The target is a Rieske (2Fe-2S) iron-sulphur domain protein from Actinomycetota.

Target sequence: MPLCRVGELAPGEMRRVVREDGPPLAVYNVDGVFHATDDTCTHARASLTEGDLDGCEVVCPVHMGAFDVRSGEPLCFPVTRALRTYEVAVEDGVVWALDSAPARS

Starting nanobody, numbered sequentially along the chain: EVQLVESGGGTVQPGGSLRLSCEVSGTTLKILSMGWDRQAPGKQRELVATIRYSGKKIYADSVKGRFAISRDKDKNTVYLEMNNLKPEDTAVYYCDVFLFDPATREGTQSWGQGTQVTVSS

The two are predicted to dock like this:
Amino acid sequence: MPLCRVGELAPGEMRRVVREDGPPLAVYNVDGVFHATDDTCTHARASLTEGDLDGCEVVCPVHMGAFDVRSGEPLCFPVTRALRTYEVAVEDGVVWALDSAPARS
Amino acid sequence: EVQLVESGGGTVQPGGSLRLSCEVSGTTLKILSMGWDRQAPGKQRELVATIRYSGKKIYADSVKGRFAISRDKDKNTVYLEMNNLKPEDTAVYYCDVFLFDPATREGTQSWGQGTQVTVSS
């Protein structure tokens, strides 16, 4: 599914991507490399893209838990369960989330 | 079973320095962060410092500029250099680690037994 155009998301920025038939996704630009995860924090029903992105770490706005957006790994309490990550491809200036086999689910 | 072995506590005068160390063993799980908490008598345990797998360091406001966290990845050891110590720093200091199990995709926090730091005037 398309997430954004390359030029729409600067390094250090992230964006929520709403879809019709599932939970929203998050796309992140980490130093020119795009990553994608579920947007919903695994600890609480909070949008990660409403929090802060600091390098490769997204900080949930509700309980200040953090994840590595590249791997989905939880980095500190209170979050303990990893995010689902999605493989990303860039084609013709569009960033895509690939429907690949689960990497960490 | 994970084991955390703390050392370096003791009694010092105000303005003194101590260096805590904590060696982590008994696990093959990925260490996502290592750090130090402290608890003074009658108070809640509080974060002192943590170092993320990425190398990012986080300090409590009360210790910024005085304490420095570091690690030795080869030894799975985390250090806390404590300088310009104050009576308010008196507490039991606990090493902590956050371990990630790739099979369950969950993290678990573990603490050591603690080492006493006393700053007496």
């Amino acid at each position: 599914m398309p997430l954004c155009r390359v030029g729409e998301l600067a390094p250090g920025e992230m964006r929520r991507v709403v879809r019709e038939d599932g939970p929203p996704l998050a796309v992140y630009n980490v130093d020119g490399v795009f990553h994608a995860t579920d947007d919903t924090c695994t600890h609480a029903r909070a949008s990660l893209t409403e929090g802060d992105l600091d390098g490769c770490e997204v900080v949930c706005p509700v309980h200040m838990g953090a994840f590595d957006v590249r791997s989905g790994e939880p980095l500190c309490f209170p979050v303990t369960r990893a995010l689902r990550t999605y493989e990303v491809a860039v084609e013709d200036g569009v960033v895509w989330a690939l429907d690949s086999a689960p990497a960490r689910s | 079973e994970v084991q955390l072995v703390e050392s370096g506590g003791g009694t010092v005068q105000p303005g003194g320095s101590l260096r805590l160390s904590c060696e982590v063993s008994g696990t093959t799980l990925k260490i996502l962060s290592m750090g130090w908490d402290r608890q003074a008598p009658g108070k809640q345990r509080e974060l002192v410092a943590t170092i993320r797998y990425s190398g990012k360091k986080i300090y409590a406001d009360s210790v910024k500029g005085r304490f420095a966290i570091s690690r030795d990845k080869d030894k799975n050891t985390v250090y806390l250099e404590m300088n310009n110590l104050k009576p308010e720093d008196t507490a039991v200091y606990y090493c902590d680690v956050f371990l990630f199990d790739p099979a369950t995709r969950e993290g678990t926090q573990s603490w050591g037994q603690g080492t006493q730091v006393t700053v007496s005037s």

All structures and binding changes here are computational predictions, not measurements.

## Step 1: F100M

Q: Is predicted binding increased, decreased or unchanged by the binder mutation F100M?

A: Decreased, and the model cannot place the mutant reliably. In CDR3, Phe100 rests against the target's Glu73, Pro74 and Ala82. Flexible methionine probably cannot replace a flat ring there. The starting design remains the reference, the best so far.

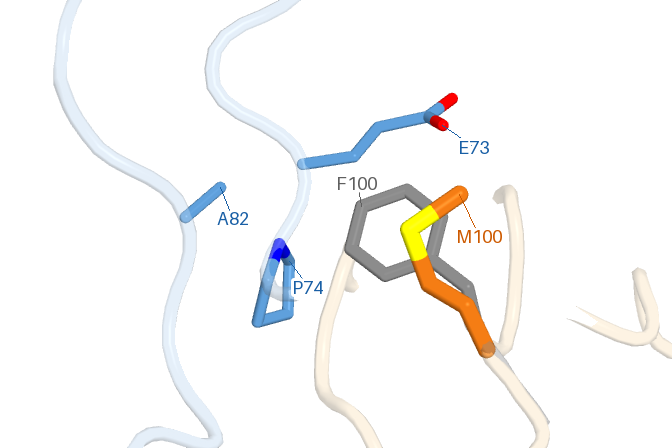
F100M beside target Glu73, Pro74 and Ala82, with the old side chain gray, the new one orange and target residues blue. Dashes in these pictures mark polar contacts in a single prediction; some don't hold up in repeat predictions, and the text doesn't count them.

## Step 2: K30I

Q: Does K30I affect how the binder is predicted to bind?

A: It seems to: binding weakens, and the pose becomes uncertain. Lys30 in CDR1 forms a salt bridge with target Glu73. Isoleucine has no charge to offer, which likely matters in this design. The reference stays.

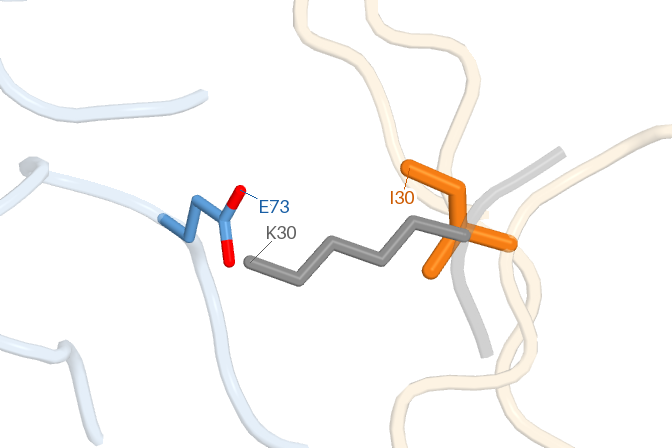
K30I beside target Glu73.

## Step 3: S33R, F100I, R105L, G107M

Q: Do S33R, F100I, R105L and G107M weaken or strengthen predicted binding?

A: They weaken it, leaving no dependable pose. In the reference, CDR1's Ser33 grazes target Leu75. In CDR3, Phe100 covers the Pro74 patch, Arg105 hydrogen-bonds to the backbone of target Ala82 and Leu83, and Gly107 to that of Thr80. Any of these changes could be responsible, and none is kept.

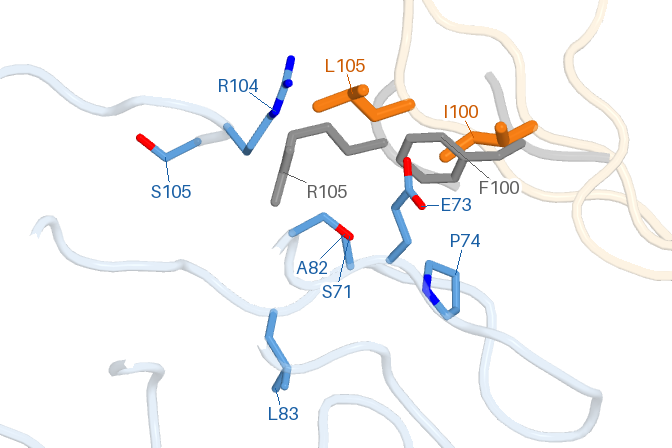
R105L and F100I laid onto the reference pose, near target Glu73, Pro74, Ala82 and Leu83.

## Step 4: F98L

Q: Is modelled binding higher, lower or the same with F98L?

A: Lower, with no convincing placement on the target. Phe98 in CDR3 lies across target Pro74, Leu75, Cys76 and Thr80. Leucine is also hydrophobic, but may be too small to span them. Phe98 stays.

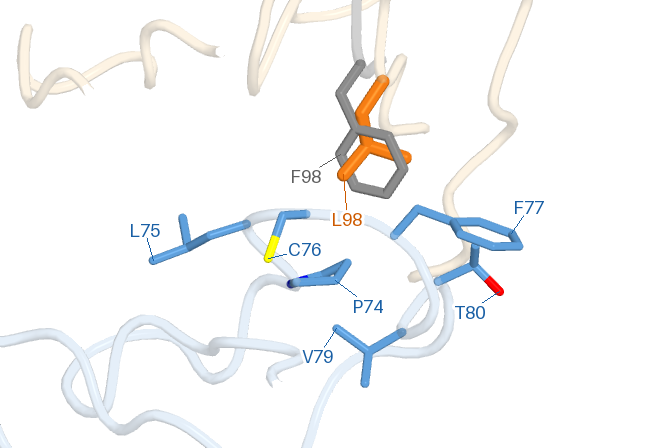
F98L beside target Pro74, Leu75, Cys76 and Thr80.

## Step 5: K30N, R52V, R105T, G107L

Q: Do K30N, R52V, R105T and G107L change predicted binding?

A: They appear to: it weakens, and the pose is unresolved. The set removes the salt bridges from Lys30 to target Glu73 and from CDR2's Arg52 to target Glu57. It also alters both CDR3 residues that pair with the target's backbone. These effects cannot be separated, and the set is dropped.

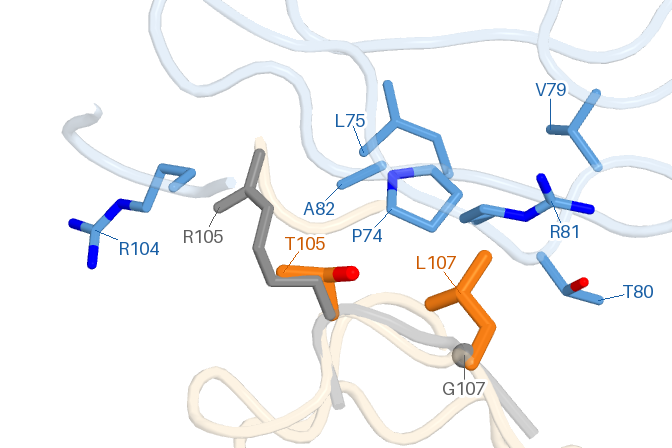
R105T and G107L laid onto the reference pose, near target Thr80, Arg81 and Ala82.

## Step 6: G107L

Q: Does G107L alone strengthen or weaken computed binding?

A: It weakens it, and the model cannot settle on a pose. Gly107 makes a backbone-to-backbone hydrogen bond with target Thr80. Such a close approach may leave no room for a large side chain, consistent with the methionine and leucine in steps 3 and 5. Glycine stays.

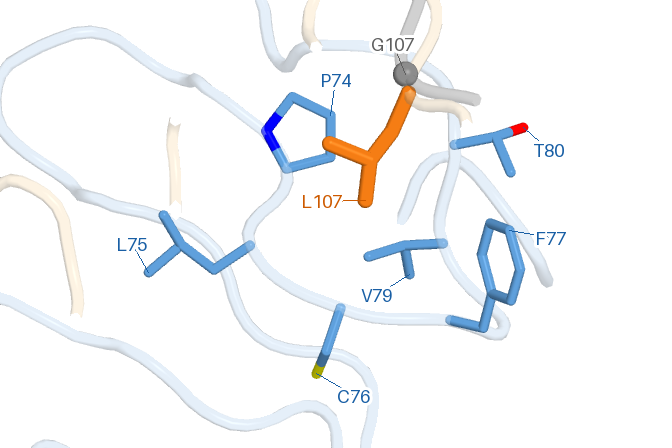
G107L beside target Val79 and Thr80.

## Step 7: F100Y, E106I

Q: With F100Y and E106I, is predicted binding increased, decreased or unchanged?

A: Increased. Tyr100 keeps the ring's contacts with target Glu73, Pro74 and Ala82. Further along CDR3, Glu106 lay against target Arg81, whereas Ile106 leans on Thr80. Binder Ser33 gains a hydrogen bond to the backbone of target Leu75, and Arg52 packs against Glu57, while Phe98 loses touch with Thr80.

The loop may sit more snugly, though neither mutation can take sole credit. This becomes the reference.

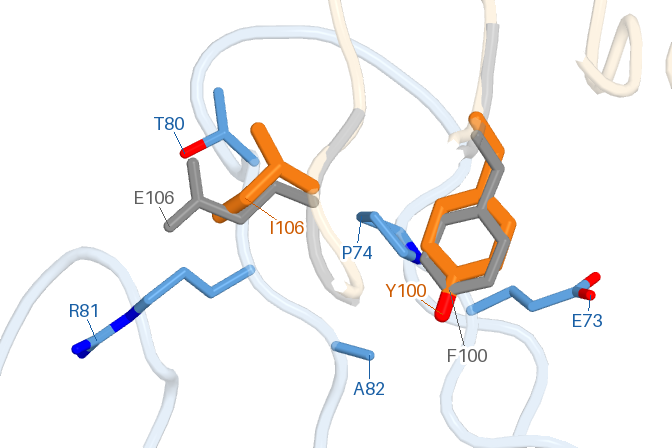
F100Y and E106I near target Glu73, Pro74, Thr80, Arg81 and Ala82.

## Step 8: L32N

Q: Does L32N make a difference to modelled binding?

A: It seems to: binding improves greatly. Leu32 in CDR1 merely rests against target Glu73. Asn32 hydrogen-bonds to Glu73 and the backbone of Pro74, and packs against Leu75. Its short amide apparently satisfies polar groups that leucine could only cover. Asn32 joins the reference.

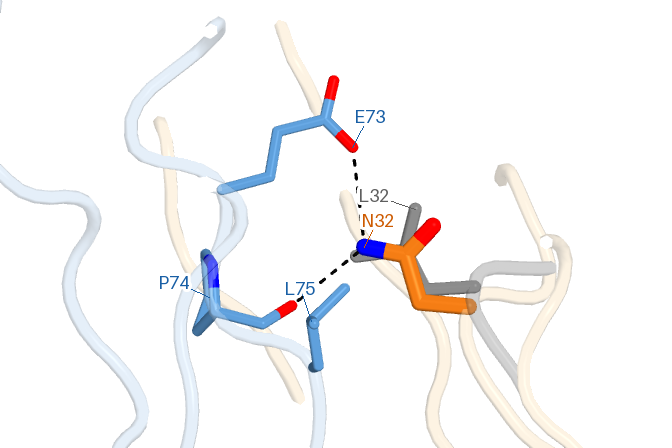
L32N beside target Glu73, Pro74 and Leu75.

## Step 9: K30I, I106E

Q: Are K30I and I106E expected to weaken or strengthen binding?

A: Weaken it. Ile30 gives up the salt bridge to target Glu73 and finds no lasting contact. Glu106 lies against target Arg81, as Ile106 does in the current reference, without forming a salt bridge. Binder Lys56 in CDR2 gains packing against target Asp54. The lost charge pair plausibly contributes, echoing step 2, but Glu106 may too. Neither mutation is kept.

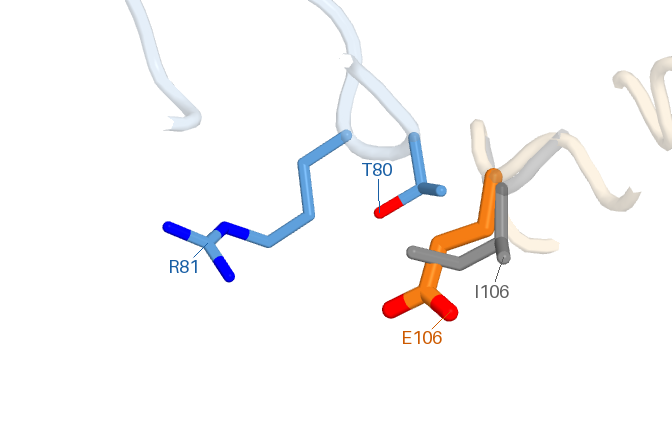
I106E beside target Thr80 and Arg81.

## Step 10: F98W, R105M

Q: Does predicted binding rise, fall or hold with F98W and R105M?

A: It falls sharply, and no trustworthy pose emerges. Phe98 now contacts the target from Pro74 through Phe77, where tryptophan may be too bulky. Methionine at 105 could retain backbone pairing with target Ala82, but lacks arginine's side-chain hydrogen-bond donors. Either might be costly, and the reference stands.

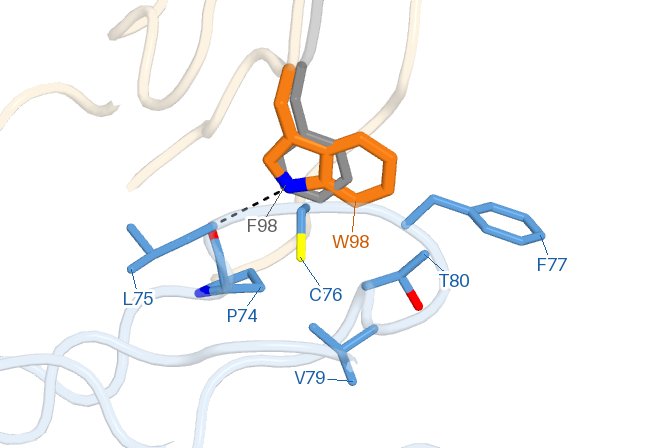
F98W beside target Pro74, Leu75, Cys76 and Phe77.

## Step 11: Y53F, I106V

Q: Do Y53F and I106V affect computed binding?

A: They don't appear to. Neither tyrosine nor phenylalanine at CDR2 position 53 stays in contact with the target. Val106 touches target Thr80 instead of Arg81, seemingly an even trade. The reference is unchanged.

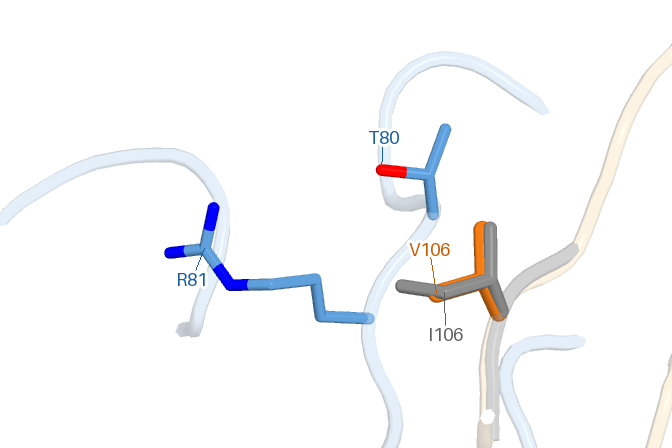
I106V beside target Thr80 and Arg81.

## Step 12: R52G, Y100R

Q: Do R52G and Y100R strengthen or weaken predicted binding?

A: They weaken it greatly, and the binder's position is left in doubt. Glycine removes Arg52's salt bridge to target Glu57 and its packing against Leu75 and Cys76. Arginine at 100 takes away the ring on target Glu73 and Pro74. Both losses could matter, and both mutations are discarded.

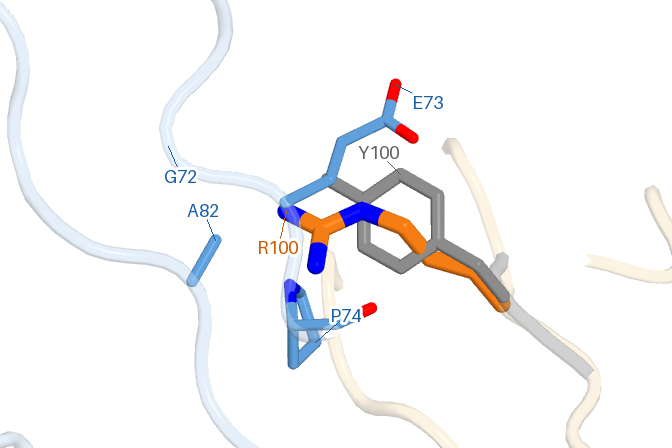
Y100R laid onto the reference pose, near target Glu73, Pro74 and Ala82.

## Step 13: Y53K, S54Y, A103V, I106L

Q: Do Y53K, S54Y, A103V and I106L leave modelled binding increased, decreased or unchanged?

A: Increased. Lys53 turns an idle position into a salt bridge with target Glu73. Its CDR2 neighbour Ser54 only brushed target Glu57, but Tyr54 packs against Cys56, Glu57, Asp68 and Leu75 and hydrogen-bonds to Asp68 and Arg70. In CDR3, position 103 still has no steady partner, and Leu106 keeps the contact with target Arg81.

Binder Arg52 also reaches target Ala66, while Lys56 loses its salt bridge to Glu57. The new CDR2 contacts are the likeliest explanation, though no mutation is tested alone. All four enter the reference.

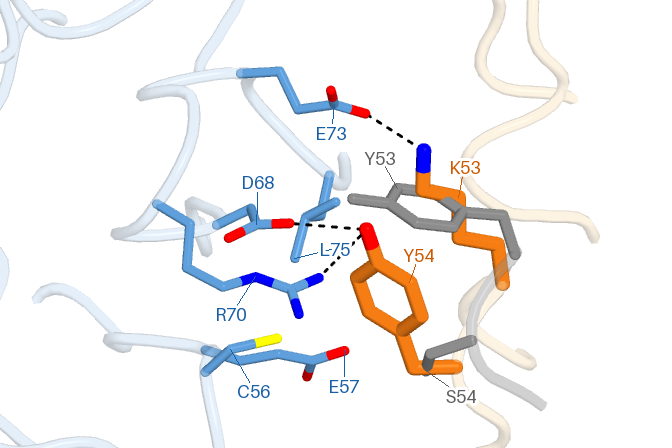
S54Y and Y53K near target Cys56, Glu57, Asp68, Arg70, Glu73 and Leu75.

## Step 14: K30T, L106M

Q: Do K30T and L106M alter predicted binding?

A: Apparently not. Thr30 loses the salt bridge to target Glu73, while Met106 touches Thr80 as well as Arg81. Lys30 may matter less now that Lys53 also pairs with Glu73, or methionine's extra packing may offset the loss. The reference keeps Lys30 and Leu106.

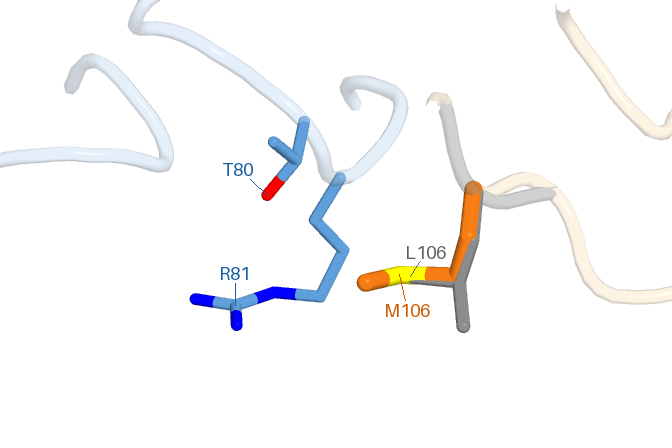
L106M beside target Thr80 and Arg81.

## Step 15: Y54N, L106S

Q: Is binding predicted to weaken or strengthen with Y54N and L106S?

A: To weaken. Asn54 only skims target Cys56, giving up the tyrosine's packing and hydrogen bonds, and Ser106 hardly reaches target Thr80 and Arg81. Binder Lys56 regains its salt bridge to Glu57, but Arg52 loses Ala66. Both replacements are probably too short to fill their sites, and neither is kept.

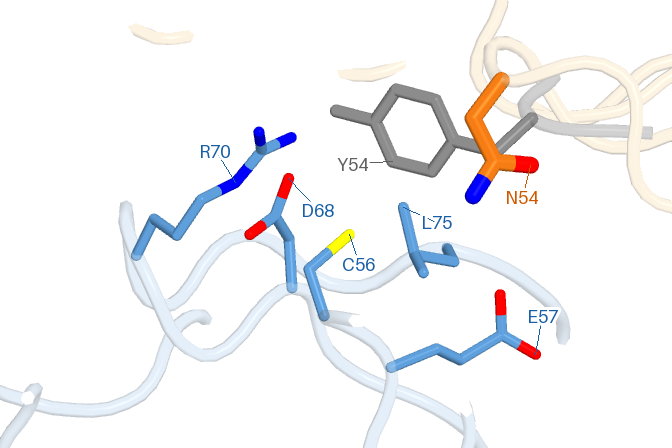
Y54N near target Cys56, Glu57, Asp68, Arg70 and Leu75.

## Step 16: N32K

Q: Is computed binding increased, decreased or unchanged by N32K?

A: Greatly decreased. Lys32 forms a salt bridge with target Glu73 and still touches Leu75, but loses the hydrogen bond to Pro74's backbone. Other binder contacts go too: Lys53's salt bridge to Glu73, Arg52's packing on Ala66 and Tyr54's on Glu57. The longer lysine may compete for Glu73 and unsettle CDR2. Asn32 stays.

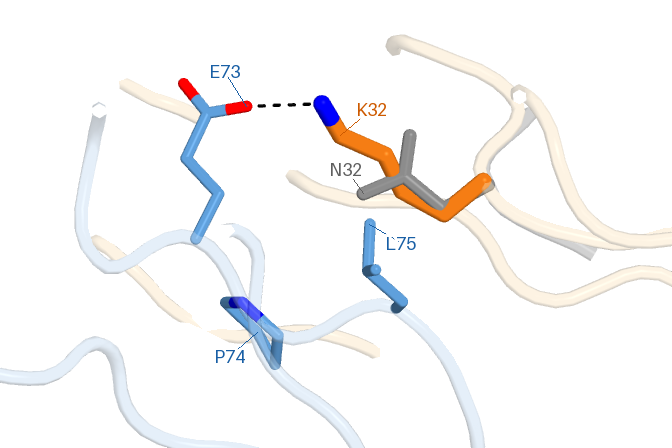
N32K beside target Glu73, Pro74 and Leu75.

## What this target wants

The best design is that of step 13, carrying L32N, Y53K, S54Y, F100Y, A103V and E106L. It has a confidently modelled interface and is predicted to bind far better than the start.

Final sequence: EVQLVESGGGTVQPGGSLRLSCEVSGTTLKINSMGWDRQAPGKQRELVATIRKYGKKIYADSVKGRFAISRDKDKNTVYLEMNNLKPEDTAVYYCDVFLYDPVTRLGTQSWGQGTQVTVSS

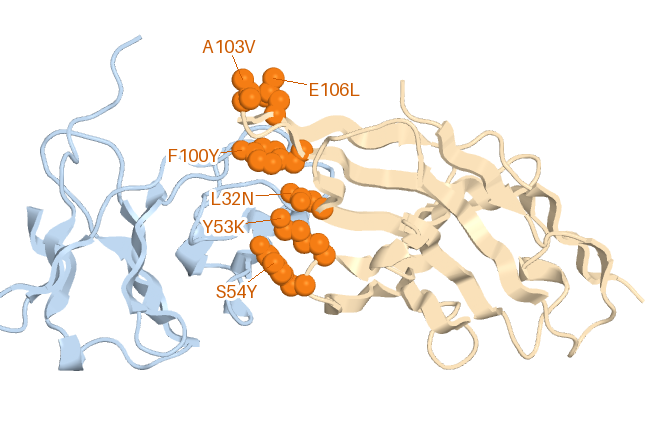
The final complex, with the target pale blue, the binder pale orange and side chains that differ from the start as orange spheres.

The predictions favor gripping the target's loop from Glu73 to Phe77. On the binder, that means phenylalanine at 98, phenylalanine or tyrosine at 100, and a short amide at 32, with Asn32 the clearest single gain. Ser33 adds a hydrogen bond to the loop's backbone.

They also favor positive side chains facing the target's acids: Lys30 and Lys53 at Glu73, Arg52 at Glu57 and Lys56 at Asp54, although Lys30 appears replaceable in the final design. Binder Tyr54 supplies both a ring and a hydroxyl near target Asp68 and Arg70. Binder Arg105 and Gly107 pair with the target's backbone at Ala82 and Thr80, and position 106 between them accepts several hydrophobic residues.

The modelled results argue against bulk at 107, losing the rings at 98 or 100, shortening 54 and 106 together, and placing lysine at 32, where a new salt bridge comes at the expense of surrounding contacts.